How does a binder get a grip on a site that combines the backbone of a beta strand, acidic side chains and a helix that is partly greasy and partly polar? Nonpolar groups gain from being covered, but every polar group that loses its water needs a new partner. That is the problem posed by our target, the HPr-rel-A system PqqD family peptide chaperone from Nitrosomonas sp.

Here is the target sequence: MVEGFYPTQAHYSSFVEECWKTLNYGSLIIEEWDGEFTVFQPDAGKTHYLNEMSVQILIYIENNAPAALSTADICDYLVKKFQLQTDTAFPKQINKTLRRFDELGLVKQIS

And here is the starting nanobody: QVQLVESGGGLVQAGGSLRLSCAASGSIDSILSSGWYRQAPGKQRELVATILSSGGTYYADSVKGRFTISRDNAKNTVYLQMNSLKPEDTAVYYCRHLIRSGNIIQYYWGQGTQVTVSS

Here is the predicted structure of the unmutated complex.
């Protein structure tokens, strides 16, 4: 007989359920320069200097467009892709990046 | 420098199947992701399916269980197997690859192939 397990109580931050979509629909041009990245938005005429993790977030959101992704979905992807050992601060860090992308016009929060 | 060519479209009766192919050629160091999109007359282009270089896949809800995306890395080709086709699947289907060529990473689109499903 297998004994039952006490369910783990998780403290949810509401921001992990916030959802994001691309504003660029495959128009971004990405260039790597010695381990750094530039991301050019042709329609806006803007260039952004981003690290690899940030670029992978943009690519993942774009590849799922028009379906939106939650912060939690993006975190799960990054953990698997980069084989990360993360702590409880990681989702907050990713959400901060996504809010920054929204401010820059790279993504849009939809919920 | 990079060209994408779709094939496999055509006219098919409802309930039938088609297999689309999209071959990429030119200056390609790697393909980072591939996908199929479709656009029906008077509608916006919509995602059908994507496949990452890792093998991870995504499908639009309207095609789950009926369509399968796959790729052949040796041929730089992505496929869409479309089963149990419905009239609402009628659209121009476009492939898209995210391609690294040198230090540039950008999306490339195919020209589109017509799929028409008659009842």
């Amino acid at each position: 007989m297998v004994e039952g397990f006490y369910p783990t109580q998780a403290h949810y931050s509401s921001f992990v359920e916030e959802c994001w979509k691309t504003l660029n629909y495959g128009s971004l041009i990405i260039e790597e320069w010695d381990g750094e990245f530039t991301v050019f938005q042709p329609d806006a005429g803007k260039t952004h200097y981003l690290n690899e993790m940030s670029v992978q977030i943009l690519i993942y959101i774009e590849n799922n467009a028009p379906a939106a992704l939650s912060t939690a979905d993006i975190c799960d992807y990054l953990v698997k892709k980069f084989q990360l050992q993360t702590d409880t601060a990681f989702p907050k860090q990713i959400n901060k990046t996504l809010r920054r992308f929204d401010e820059l016009g790279l993504v849009k929060q939809i919920s | 420098q990079v060209q994408l060519v779709e094939s496999g479209g055509g006219l098919v009766q409802a309930g039938g199947s088609l297999r689309l192919s999209c071959a990429a050629s030119g200056s390609i160091d790697s393909i980072l992701s591939s996908g199929w999109y479709r656009q029906a007359p008077g509608k916006q282009r919509e995602l059908v399916a994507t496949i990452l270089s890792s093998g991870g896949t995504y499908y639009a809800d309207s095609v789950k269980g009926r369509f399968t995306i796959s790729r052949d890395n040796a041929k730089n080709t992505v496929y869409l197997q479309m089963n149990s086709l419905k009239p609402e699947d009628t659209a121009v289907y476009y492939c898209r690859h995210l391609i690294r060529s040198g230090n540039i990473i950008q999306y490339y689109w195919g020209q589109g192939t017509q799929v028409t499903v008659s009842s």

Every structure, and every gain, loss or neutral effect, is a computational estimate rather than a measurement. Residues are numbered sequentially along each chain, without an antibody numbering scheme.

At the start, the binder's CDR3 runs alongside a target strand, with N103 and I105 making backbone hydrogen bonds to target E32 and I30. Other binder residues meet the target helix spanning I59 to N64. Each mutant is made from the best design so far and compared with it.

## Mutant 1: Q106->I

We begin in CDR3 with Q106->I, which is predicted to be strongly deleterious. The glutamine only grazes target L28 and I29, yet with isoleucine the binder cannot be placed reliably. Such light contacts do not explain so large a loss.

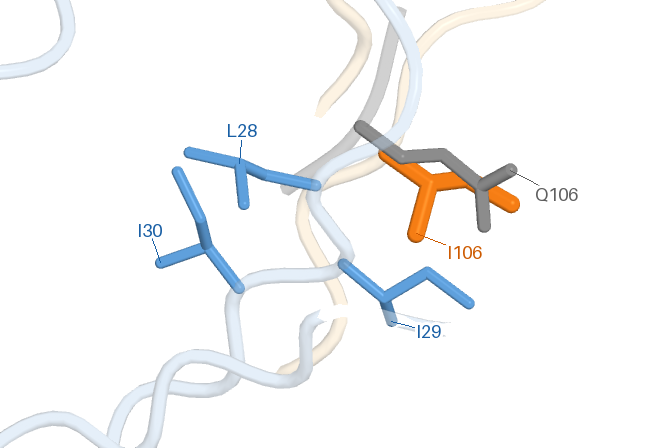
Q106->I is shown with the old side chain in gray, the new one in orange, and target L28, I29 and I30 in blue. Here and below, any dashes link polar atoms that lie close in one sampled model; the description keeps to bonds found in a majority of the models.

## Mutant 2: T50->V

T50->V, in CDR2, underperforms badly in silico. The threonine just brushes target N63, and the valine mutant has no dependable binding geometry. Since valine keeps the shape but trades a hydroxyl for a methyl, polarity may matter here.

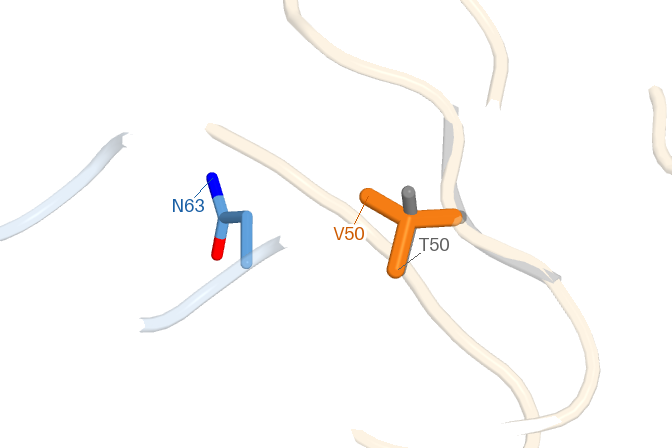
T50->V appears beside target N63, with the mutant laid onto the earlier pose.

## Mutant 3: Y58->L

For Y58->L, also in CDR2, the predicted effect is severely deleterious. The tyrosine hydrogen-bonds to target Y60 and rests against both Y60 and N64, whereas leucine leaves the complex uncertain. One plausible reason is that its side chain cannot form a hydrogen bond.

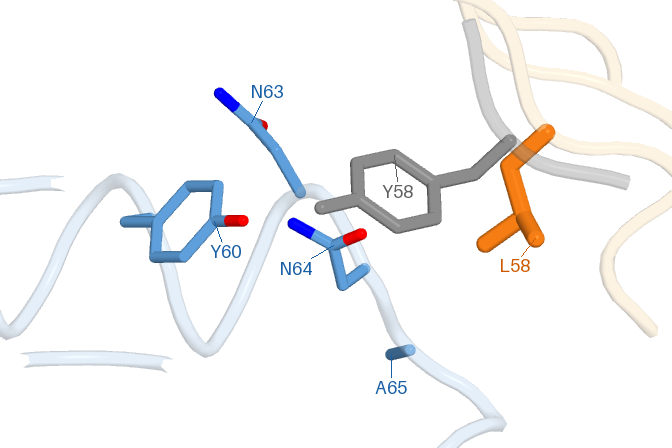
Y58->L is drawn with target Y60, N63, N64 and A65.

## Mutant 4: I105->F

With I105->F, the binder underperforms by a wide margin in silico. The isoleucine pairs its backbone with target I30 and nestles against that residue. Phenylalanine gives no trustworthy arrangement, perhaps because this design relies on a beta-branched residue to keep CDR3 extended.

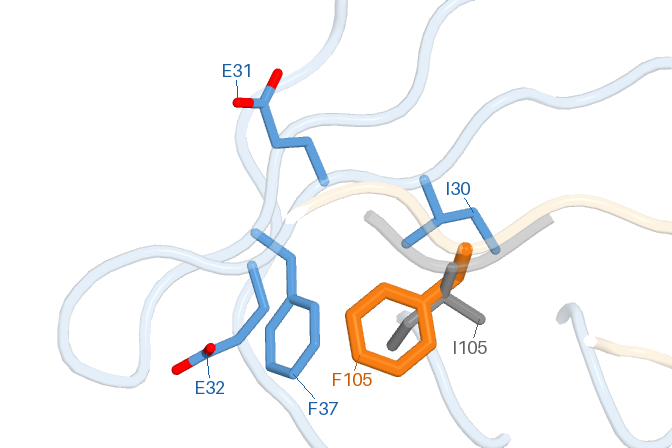
Target I30, E31, E32 and F37 accompany I105->F.

## Mutant 5: R100->D

The charge reversal R100->D is predicted to be highly deleterious. This CDR3 arginine forms a salt bridge with target E32, and with aspartate no clear binding mode emerges. We have probably exchanged an attraction for a repulsion between carboxylates.

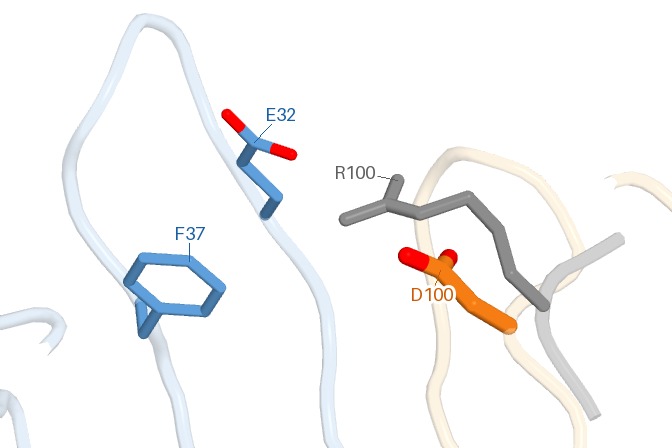
R100->D is overlaid on the earlier pose, with target E32 and F37.

## Mutant 6: N103->Y

In silico, N103->Y greatly underperforms the starting design. Besides its backbone pairing with target E32, the asparagine touches and hydrogen-bonds to target E31. The tyrosine mutant cannot be positioned with confidence, so the small amide may help to hold the strands together at this stage.

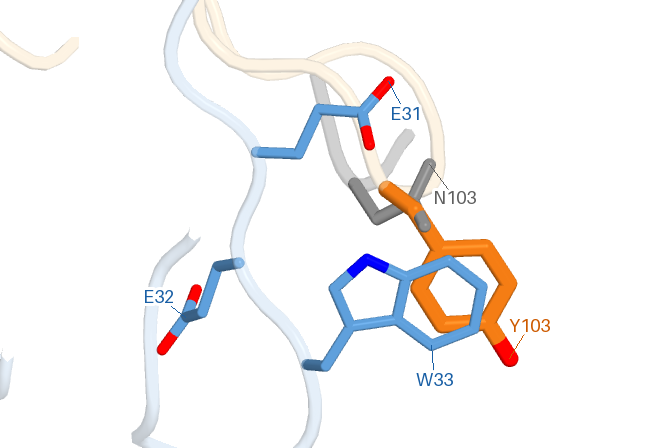
Here is N103->Y with target E31, E32 and W33.

## Mutant 7: L98->R

L98->R, in CDR3, comes out as strongly deleterious in the prediction. Leucine lies against I59 of the target helix, while arginine leaves the binder's placement unresolved. Although the site has acidic residues, this spot is hydrophobic, and burying a charge here is likely to be costly.

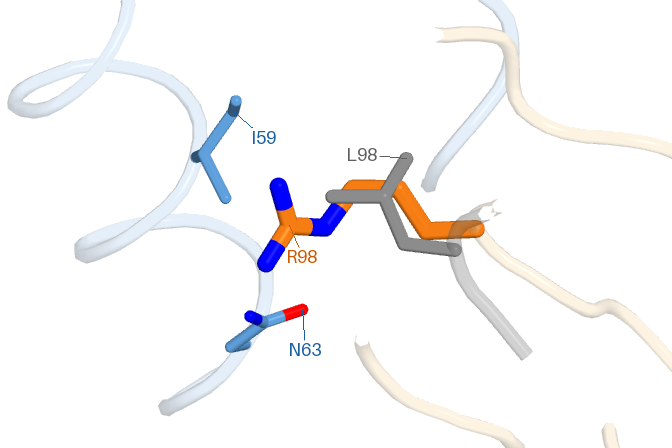
L98->R is shown near target I59 and N63.

## Mutant 8: R96->D

Next is R96->D, which underperforms heavily in silico. The CDR3 arginine leans on target E62 and forms a salt bridge with it. Aspartate yields no reliable complex, as we might expect if like charges are pushed together.

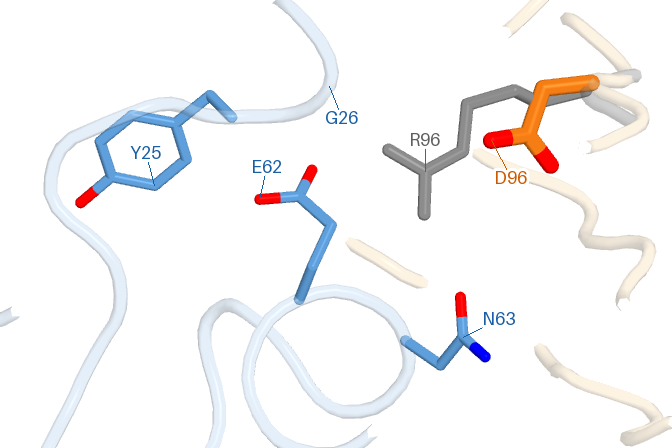
R96->D is laid onto the earlier pose, among target Y25, G26, E62 and N63.

## Mutant 9: I105->Y

I105->Y is predicted to be deleterious, though less severely than phenylalanine. Where isoleucine has backbone pairing and close contact with target I30, the tyrosine model is too uncertain to read. In the starting design, neither ring adequately replaces it.

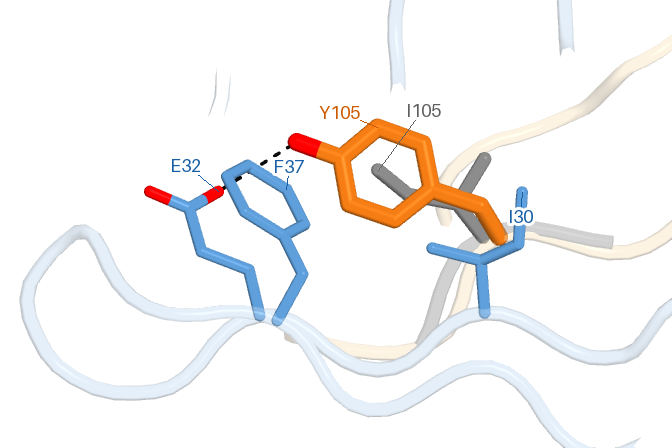
I105->Y is drawn with target I30, E32 and F37.

## Mutant 10: Y107->I

A large deleterious effect is predicted for Y107->I. This CDR3 tyrosine lies against target G26 and E62 and hydrogen-bonds to target N63. Isoleucine has neither the flat face nor the polar group, which may be why the binder finds no settled position.

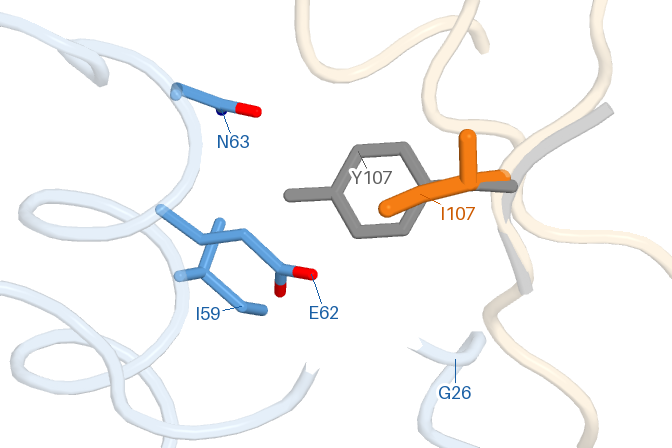
Y107->I appears with target G26, I59, E62 and N63.

## Mutant 11: Y107->L

Y107->L also underperforms sharply in silico. Again, the tyrosine's contacts with target G26, E62 and N63 give way to an uncertain complex. Moving the branch point does not help, suggesting that the position needs ring area, a hydrogen bond, or both.

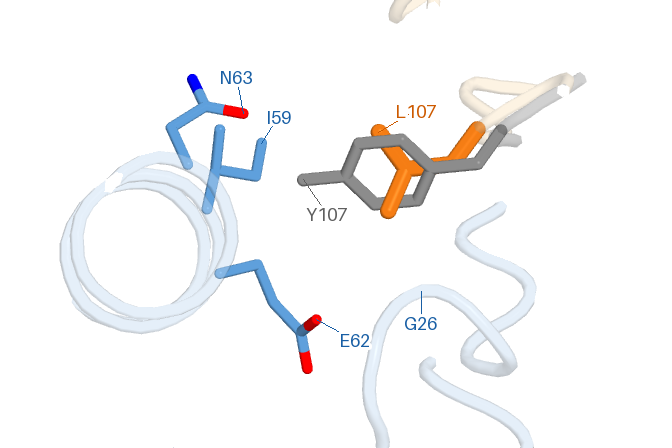
Target G26, I59, E62 and N63 are drawn around Y107->L.

## Mutant 12: L52->D

L52->D, in CDR2, is predicted to be strongly beneficial, and we carry it forward. Leucine sits against target N63, whereas aspartate makes no persistent contact with the target in this model. The contacts therefore do not explain the gain. Possibly a charged group suits this polar edge better than a greasy one.

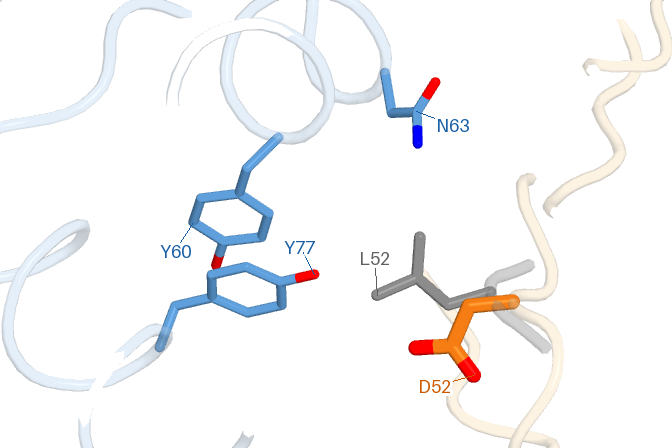
L52->D is shown with target Y60, N63 and Y77.

## Mutant 13: R96->N

With D52 now in the binder, R96->N is predicted to be neutral. Arginine contacts target E62 through packing, a salt bridge and a hydrogen bond to its backbone, and asparagine retains none of these. They seem dispensable here, but we keep R96. The earlier aspartate differs in both charge and background, so we cannot blame its loss on repulsion alone.

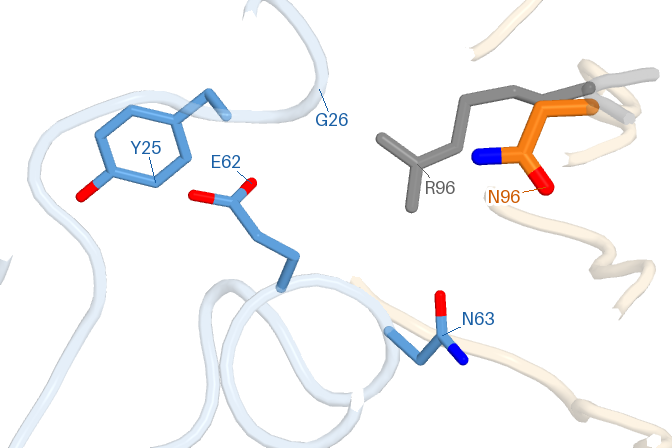
Here is R96->N with target Y25, G26, E62 and N63.

## Mutant 14: I104->M

I104->M underperforms the best design so far in silico. Both side chains rest against target E31, so the contacts offer no explanation. Methionine is more flexible and lacks beta branching, and it may support the CDR3 strand less well.

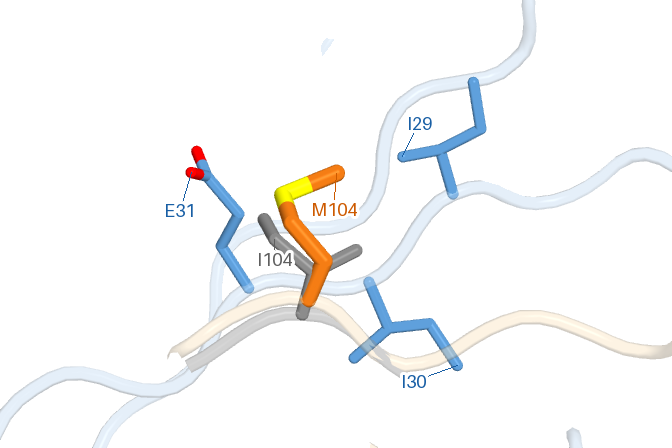
I104->M appears alongside target I29, I30 and E31.

## Mutant 15: Y58->E

In silico, Y58->E outperforms the best design so far, and it joins D52. In this background the tyrosine only skims target N64. Glutamate restores a hydrogen bond and close contact with target Y60, although binder R96 loses its packing against target E62. Taken with the leucine result, this suggests that position 58 benefits from hydrogen bonding and needs no ring.

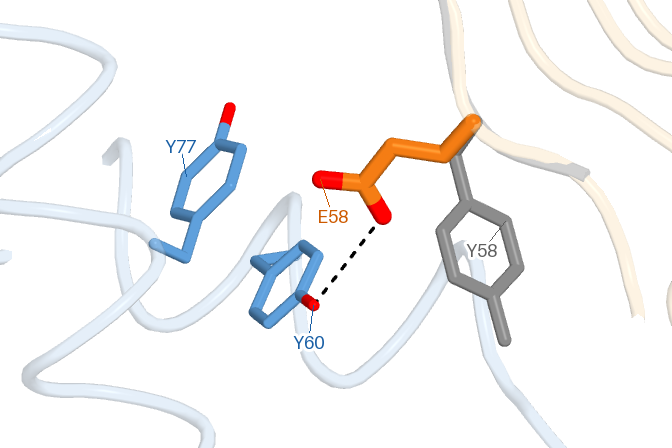
Y58->E is shown with target Y60 and Y77, with the old binder laid onto the new pose.

## Mutant 16: I105->Y

Repeated on L52->D/Y58->E, I105->Y is neutral in the prediction, so isoleucine stays. Tyrosine preserves the pairing and packing with target I30, reaches target F37 and hydrogen-bonds to target E32. Binder R96 and Q106 also gain packing against target E62 and I29, respectively. Notice that extra contacts need not improve a design, and that a previously harmful substitution can become tolerable.

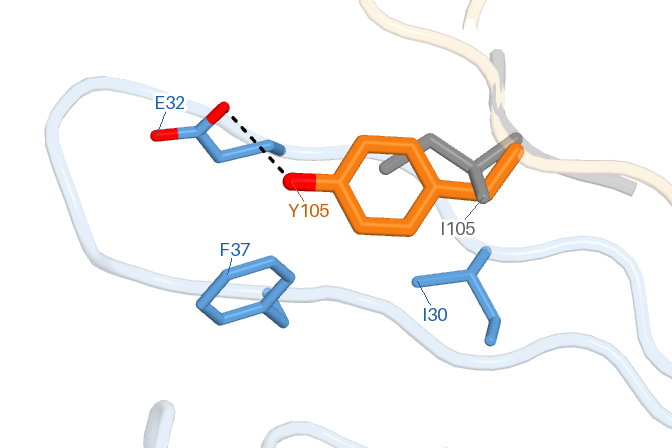
Target I30, E32 and F37 are shown around I105->Y.

## Mutant 17: Y107->W

Y107->W is predicted to be beneficial and becomes part of the best design so far. Tryptophan keeps the contacts with target G26 and E62 and the hydrogen bond to N63, while extending to target I30 and I59. Binder R96 also settles against target E62, and binder Q106 against target I29. The larger indole probably helps by bridging hydrophobic parts of the strand and helix while still offering a hydrogen-bond donor.

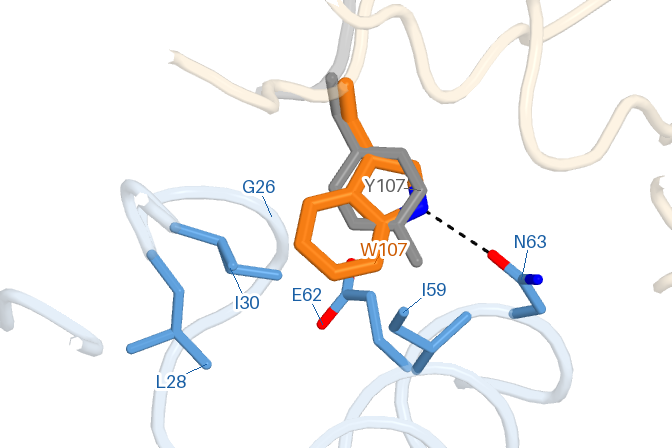
Y107->W is drawn among target G26, L28, I30, I59, E62 and N63.

## Mutant 18: N103->Y

On L52->D/Y58->E/Y107->W, N103->Y makes little difference in silico, and we retain asparagine. Either residue pairs its backbone with target E32 and touches target W33. Binder R100 gains a hydrogen bond to the target E32 backbone, while binder Q106 loses its packing with target I29. Position 103 now seems to act mainly through its backbone.

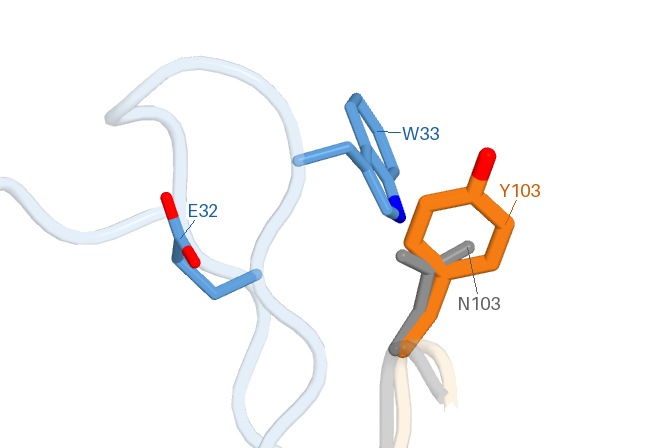
N103->Y appears beside target E32 and W33.

## Mutant 19: L98->E

L98->E underperforms the best design so far by a large margin in silico. Glutamate trades the contact with target I59 for a hydrogen bond to target N63. Elsewhere, the binder's framework residues Y37 and Q44 lose their packing against target N63 and P66, and a salt bridge that binder D52 has by now formed with target K81 disappears. With arginine also deleterious, this position appears to need a nonpolar side chain.

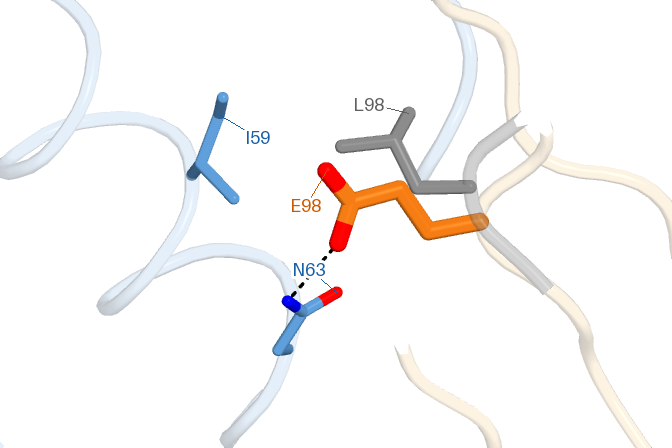
L98->E is shown with target I59 and N63.

## What this target wants

The best design overall is L52->D/Y58->E/Y107->W, which far outperforms the start in silico and has a confidently predicted interface.

Its sequence is: QVQLVESGGGLVQAGGSLRLSCAASGSIDSILSSGWYRQAPGKQRELVATIDSSGGTEYADSVKGRFTISRDNAKNTVYLQMNSLKPEDTAVYYCRHLIRSGNIIQWYWGQGTQVTVSS

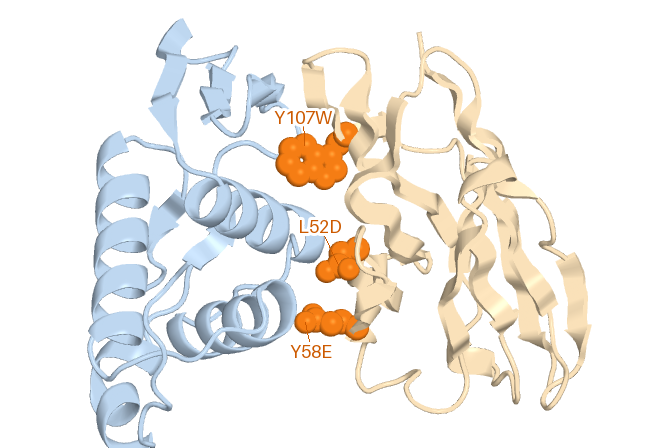
The whole final complex shows the target in pale blue, the binder in pale orange, and the side chains that differ from the start as orange spheres.

The predictions favor a CDR3 that pairs its backbone with target I30 and E32 through positions 105 and 103. Isoleucine is preferred to methionine at 104. Tyrosine at 103 or 105 is tolerated only in the improved backgrounds, and brings no gain there.

Against the helix, they favor a nonpolar L98 on target I59 and a broad, hydrogen-bonding aromatic at 107, with tryptophan the best of those tried. In CDR2 they favor acidic residues: D52, which ends up paired with target K81, and E58, which hydrogen-bonds to target Y60. Binder R100 and R96 complement target E32 and E62, although asparagine serves about as well at 96 once D52 is present.

The predictions argue against either charge at 98, aspartate at 96 or 100, and aliphatic replacements at 50, 58, 106 or 107. Apart from position 98, those warnings come only from the starting design, and as we have seen, a substitution's effect can change with the binder around it.